Mutational analysis of a nanobody designed against a Eubacteriales nucleotidyltransferase domain protein

Target sequence: MKMHSQEQIQTITKEIVDEVIQLLQENVYKIVLYGSYARGDFTKESDIDVLILLNCDKEQVMKYRKQISRLSSRIGLKNDVEVSLLLRDRETFEKQGDTLPFYKNVKKEGVALYE

Starting nanobody (VHH) sequence: DVQLVESGGGLVQPGGSLRLSCAYSGSVSRFITLDWYRQAPGKERELVAGIIIGIESGADSTNYADSVKGRFTISRDSAKNTVYLQMNSLKPEDTAVYYCNAFAIRRRRAEIYWGQGTQVTVSS

Co-folded model of the target and the binder:
Amino acid sequence: MKMHSQEQIQTITKEIVDEVIQLLQENVYKIVLYGSYARGDFTKESDIDVLILLNCDKEQVMKYRKQISRLSSRIGLKNDVEVSLLLRDRETFEKQGDTLPFYKNVKKEGVALYE
Amino acid sequence: DVQLVESGGGLVQPGGSLRLSCAYSGSVSRFITLDWYRQAPGKERELVAGIIIGIESGADSTNYADSVKGRFTISRDSAKNTVYLQMNSLKPEDTAVYYCNAFAIRRRRAEIYWGQGTQVTVSS
Repeated sequence: MKMHSQEQIQTITKEIVDEVIQLLQENVYKIVLYGSYARGDFTKESDIDVLILLNCDKEQVMKYRKQISRLSSRIGLKNDVEVSLLLRDRETFEKQGDTLPFYKNVKKEGVALYE
Repeated sequence: DVQLVESGGGLVQPGGSLRLSCAYSGSVSRFITLDWYRQAPGKERELVAGIIIGIESGADSTNYADSVKGRFTISRDSAKNTVYLQMNSLKPEDTAVYYCNAFAIRRRRAEIYWGQGTQVTVSS
């Protein structure tokens, strides 16, 4: 894999946000960048890690997983980078955000891309 | 509308110092990153220094290109809506147009903003 410049990552990240909003529209509550790209210590093997929080319940979130998986693969292939899009309902994130290690790390290190 | 205006560039001898300023105006909900880039003639634009603005207060971090680490310092004064790049121990290879860049949320969308650039020339 090719090492991307910061400018390229910024553009890819905006593309992710725009495509997610286009697909899910008013269902999107927040989009958060986390992991090495949010910390600024990424390598050529690093995924672009994005958490998408939806205003719908867990069952509705599951209906979007295949569409989101296809979106992440398309953007990843287009830009020669691994894109990881994680969908979660807002309620679970807010209730478990201070107890589960993953959600705590997202709150600590994450960068809001949409809110 | 969001605008970025750089200033402070100029001609300086090797070993000298310059301080670049980027005044930003307009309304954003939140900044994601505030960065300085540079582009030398015939080269691609590259990140020089950046501030990554975390969700939590105090979670901001800075990063630097290896070529400037220890010599350049990025900082921000939110009260003055300004980002600074302090450049010390300047070398001829630092000669470039320096650009301010903001990645920010405006009206619930992530947007990318660029300044027009300011020339820095390091020459004897």

The site combined one face of a target helix, bearing E7, Q10, T13, K14, V17 and D18, with the target's C-terminal strand, V111 to Y114, and its last residue, E115. The binder's CDR3 spanned both elements, CDR1 and CDR2 lay against the strand and its surroundings, and framework residues met the start of the helix. Numbering is sequential along each chain and follows no antibody scheme. All structures and binding effects described here were computed, and none was measured. Each mutant was compared with the baseline, the best design up to that point.

Computed against the starting design, I105L in CDR3 was about neutral for binding and was not retained. Isoleucine had packed along target A112 to E115, and leucine kept all of these contacts except Y114, suggesting that either aliphatic shape suited the strand.

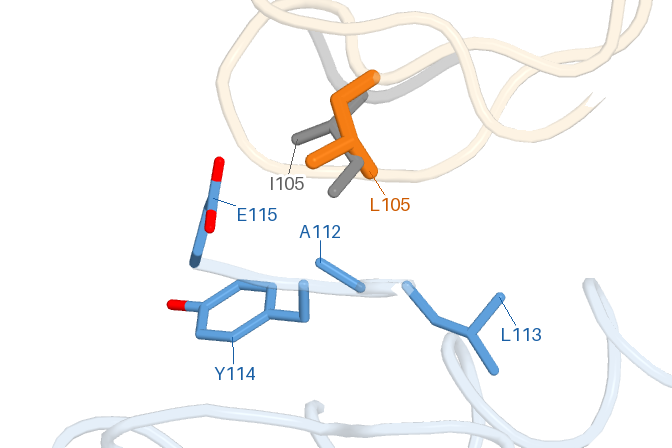
I105L is shown with the old side chain in gray, the new in orange, and target A112, L113, Y114 and E115 in blue. Dashes in these pictures mark polar contacts in a single prediction; the text follows the consensus of the predictions, so the two can differ.

Given I32K in CDR1, the model expected greatly diminished binding. Isoleucine had rested on target V111 and L113, whereas the mutant could not be placed reliably. A charged amine was probably a poor match for this hydrophobic patch.

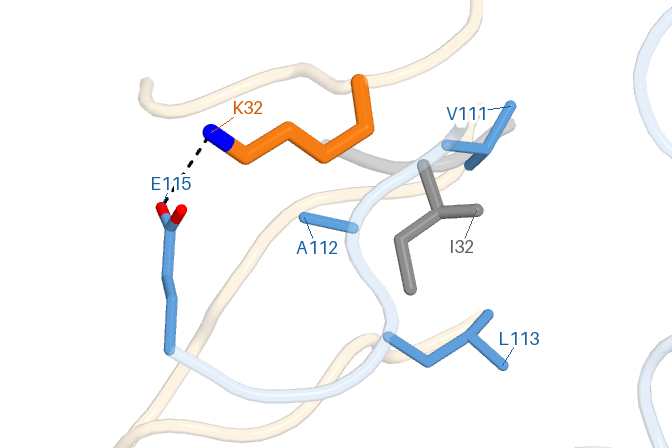
I32K is shown beside target V111, A112 and L113.

R109K in CDR3 increased predicted affinity, and this mutant became the baseline. Like arginine, lysine formed a salt bridge with target D18 while lying near the like charge of target K14. It also packed against target V17 and Y114, so its slimmer side chain may have fitted better between helix and strand. Elsewhere, binder R30 and R108 gained hydrogen bonds to the target backbone.

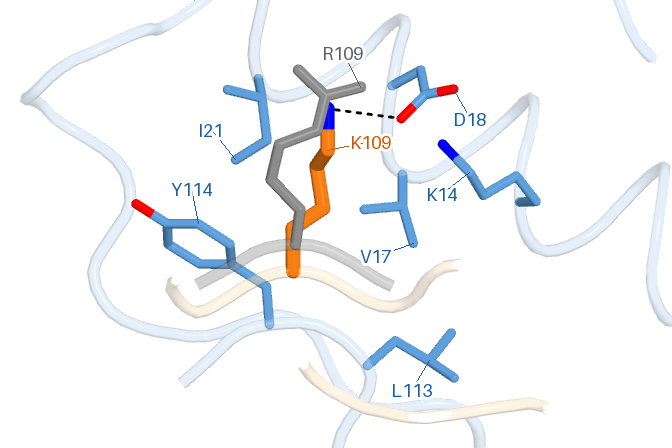
R109K is shown among target K14, V17, D18 and Y114.

By the model's reckoning, K109Y made a far weaker binder than the baseline. No dependable binding arrangement emerged. Tyrosine could not reproduce the salt bridge to target D18, and its rigid ring may have been hard to accommodate.

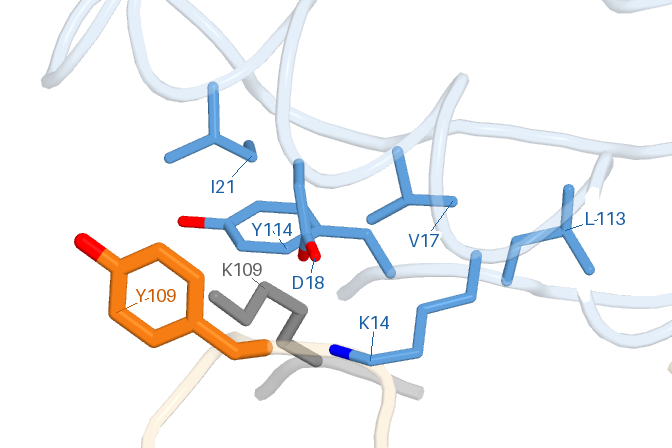
K109Y is shown with target K14, V17, D18 and Y114.

Together, R30L in CDR1 and F103Y in CDR3 were computed to be strongly negative for binding. In the baseline, R30 paired with target E115 and hydrogen-bonded to the target A112 backbone, while F103 packed against target Q10 and L113. The mutant's placement was uncertain. Removing the charge pair was a plausible cost, but the two effects could not be separated.

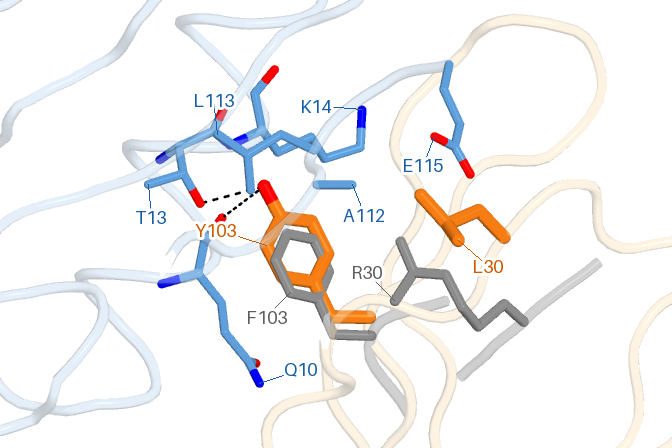
R30L and F103Y are shown with target Q10, T13, K14, A112, L113 and E115.

With I105V and R108G in CDR3, binding was expected to fall sharply. Valine preserved the contact with target L113. Glycine, however, only grazed target Y114, where arginine had packed against and hydrogen-bonded to both Y114 and E115. Lost contact and a more flexible loop may have contributed, although a cost from valine was not excluded.

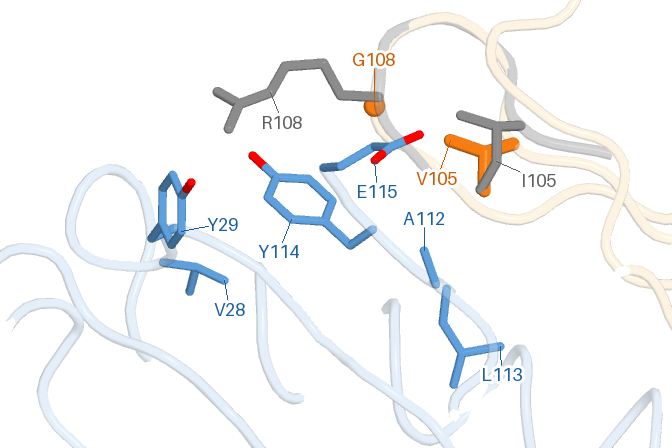
I105V and R108G are shown near target Y29, L113, Y114 and E115.

The combination of R30S and K109N lowered predicted affinity far below the baseline. Serine hydrogen-bonded to target E115 in place of the salt bridge, and asparagine gave up target D18 and V17, keeping only marginal contact with Y114. Short neutral side chains appeared to replace the two long cations poorly, though their individual shares were unknown.

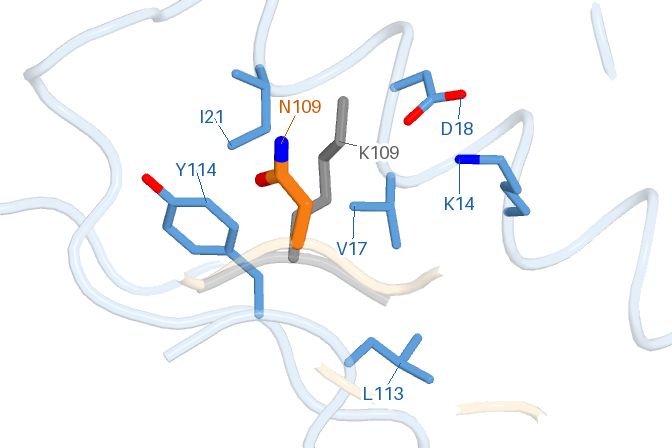
K109N is shown beside target V17, D18 and Y114.

The model rated the mutant carrying R30N and the CDR3 mutation A110S a much weaker binder. Asparagine reduced the salt bridge with target E115 to a hydrogen bond. Serine hydrogen-bonded to target K14 and the L113 backbone but lacked alanine's packing and backbone pairing with L113, and binder K109 lost its bridge to target D18. The new polar contacts apparently did not offset the combined losses.

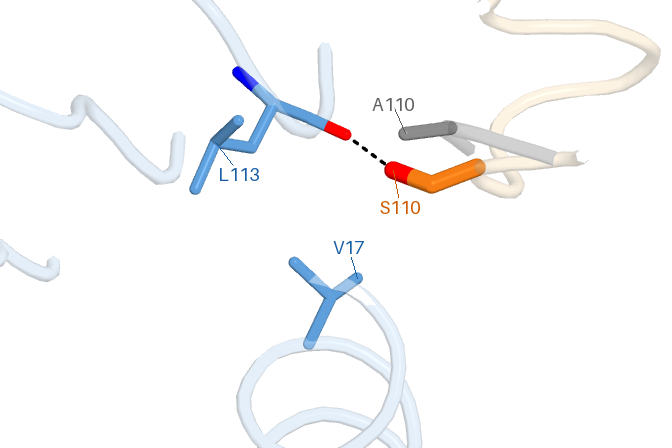
A110S is shown with target V17 and L113.

F103L was computed to be strongly unfavorable for binding. The phenyl ring had touched both target Q10 on the helix and L113 on the strand, and with leucine no reliable complex was obtained. The smaller, branched side chain may have filled that space inadequately.

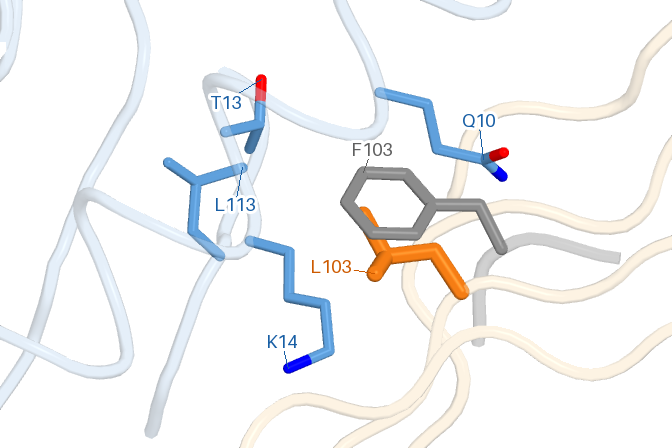
F103L is shown among target Q10, T13, K14 and L113.

Given A110P, the model expected much poorer binding than for the baseline. Proline, which has no amide hydrogen, lost alanine's backbone hydrogen bond and packing with target L113 and lay against target K14 and V17 instead. Binder F103 also lost target L113, and binder K109 lost target V17, suggesting that this loop adjusted at a cost.

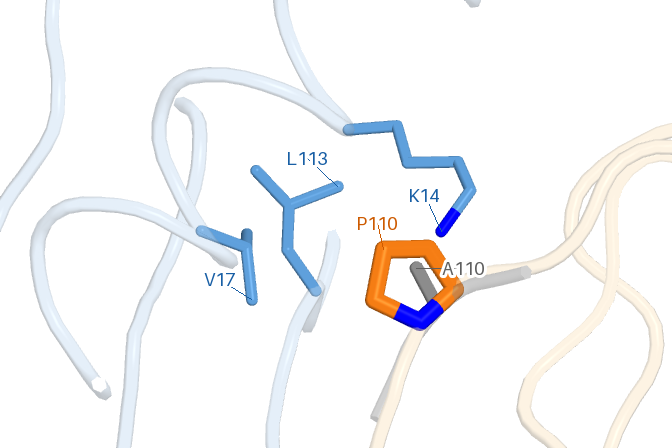
A110P is shown beside target K14, V17 and L113.

K109Q greatly decreased predicted affinity. Glutamine still packed against target Y114, but it lost V17 and offered D18 only a hydrogen bond. Because glutamine is close to lysine in size, the result suggested that positive charge mattered here.

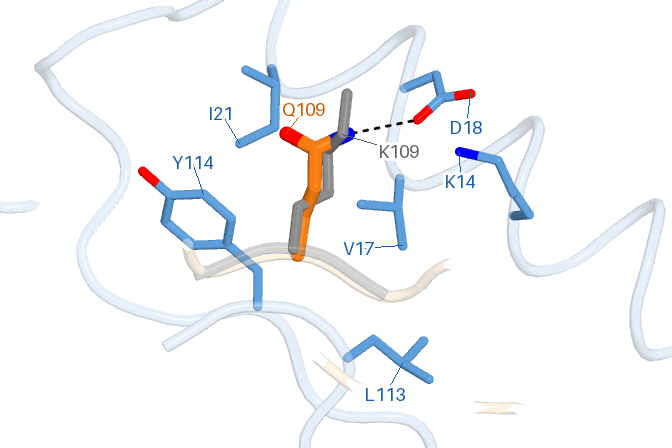
K109Q is shown near target K14, V17, D18 and Y114.

In the model, N101S with E111Y, both in CDR3, gave a far weaker binder. N101 had hydrogen-bonded to target Q10, and E111 had formed a salt bridge with target K14. The mutant had no well-defined position on the target, and disruption of either link to the helix could have been responsible.

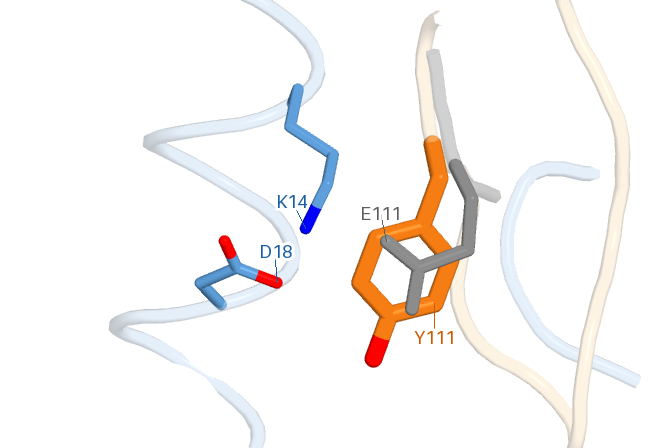
E111Y, laid onto the earlier design's pose, is shown with target K14 and D18.

Computed against the baseline, R108S was negative for binding. Serine kept the backbone hydrogen bond with target E115 and packing against Y114, but lost the hydrogen bond to Y114 and the packing against E115. Arginine's long side chain therefore seemed to contribute beyond the backbone pairing.

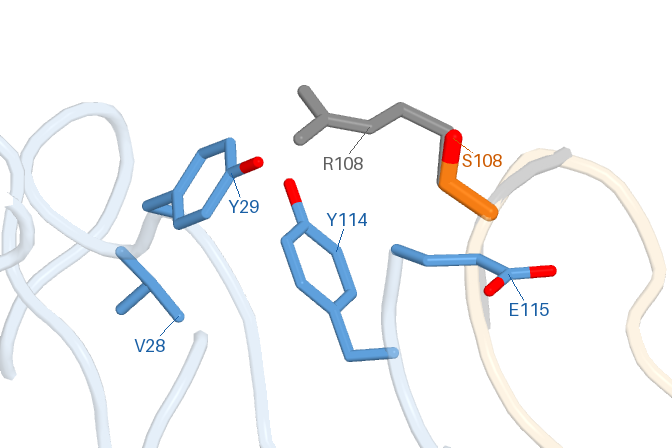
R108S is shown beside target V28, Y29, Y114 and E115.

Given G54R in CDR2 together with F103Y, the model expected improved binding, and both mutations joined R109K in the baseline. Glycine had made no steady contact, whereas arginine hydrogen-bonded to the backbone of target A38 and E109 and packed against E109. Tyrosine kept the ring contacts with target Q10 and L113 and added hydrogen bonds to T13 and the backbone of Q10 and K14. Either set of bonds could have explained the gain, since neither mutation was tested alone. The result also suggested that tyrosine by itself did not account for the earlier loss with R30L.

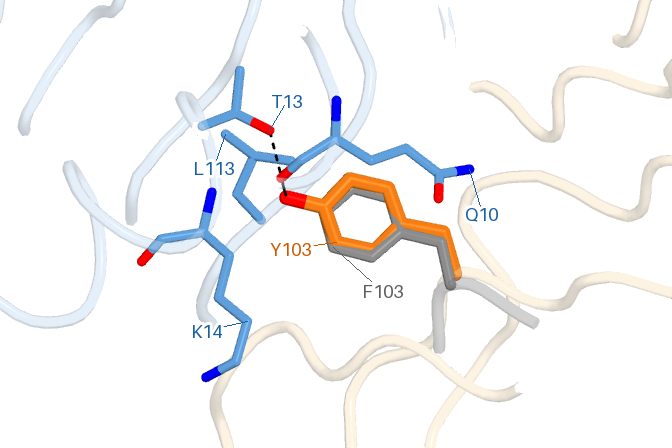
F103Y is shown among target Q10, T13, K14 and L113.

Tried on this new baseline, A110P gave a stronger binder by the model's reckoning and was retained. Proline again traded target L113 for packing against K14 and V17, but now its backbone also hydrogen-bonded to K14. Binder K109 had already left target V17 in the preceding mutant, so proline may have had less to displace. The contacts explained the reversal only partly, because K109 also lost its salt bridge to target D18 and binder Y103 lost target L113.

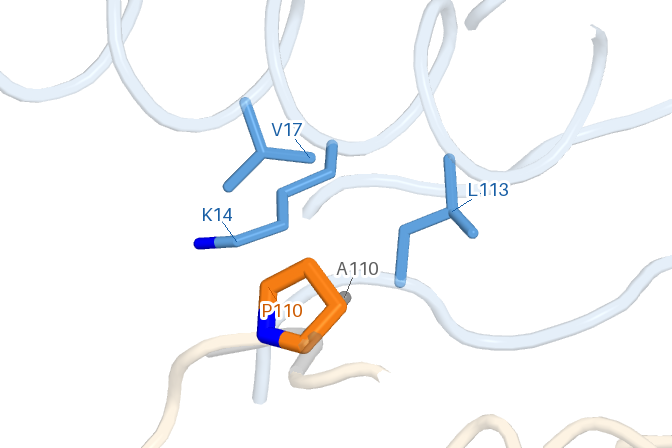
A110P is shown with target K14, V17 and L113.

Y103E was computed to be severely detrimental to binding. Tyrosine had packed against target Q10 and K14 while hydrogen-bonding to the helix, and the glutamate mutant could not be positioned with confidence. As with leucine, loss of the aromatic ring was a likely cause, perhaps compounded by burying a charge.

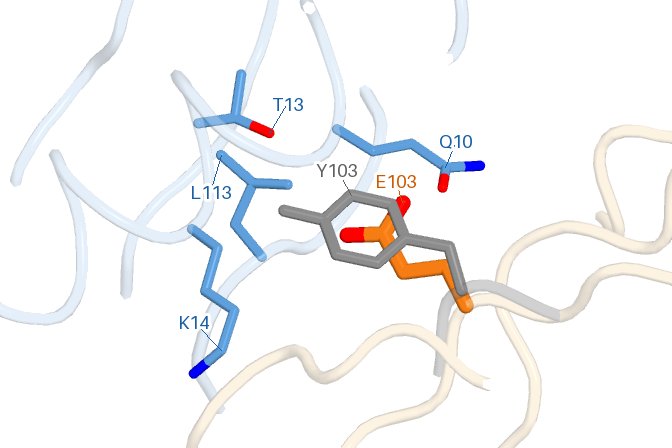
Y103E, laid onto the earlier design's pose, is shown with target Q10, T13, K14 and L113.

The best design carried G54R, F103Y, R109K and A110P. It was predicted to bind far better than the starting nanobody, and its interface was modelled with confidence.

Final sequence: DVQLVESGGGLVQPGGSLRLSCAYSGSVSRFITLDWYRQAPGKERELVAGIIIRIESGADSTNYADSVKGRFTISRDSAKNTVYLQMNSLKPEDTAVYYCNAYAIRRRKPEIYWGQGTQVTVSS

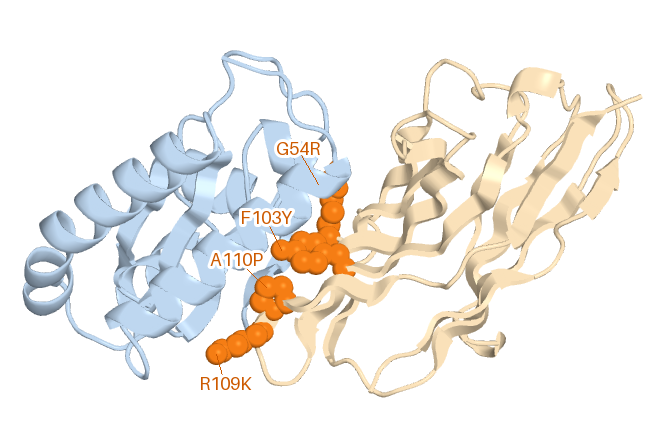
The final complex is shown with the target in pale blue, the binder in pale orange, and side chains differing from the start as orange spheres.

Overall, the predictions favored a binder that held both the target helix and the terminal strand. Against the helix, they favored an aromatic ring at binder position 103, with tyrosine there and arginine at 54 preferred as a pair. Lysine was the best residue tried at binder 109, although its bridge to target D18 did not persist, and proline at 110 helped only once R54 and Y103 were present. Along the target strand and E115, the favored binder had aliphatic side chains at 32 and 105 and arginines at 30 and 108. It also kept N101 and E111 as polar partners for target Q10 and K14, though these two, like R30, were changed only in double mutants. Binder I55 and the framework contacts with target Q6 and E7 remained untested. The predictions disfavored lysine at binder 32, loss of the ring at 103, short side chains at 108 and neutral residues at 109.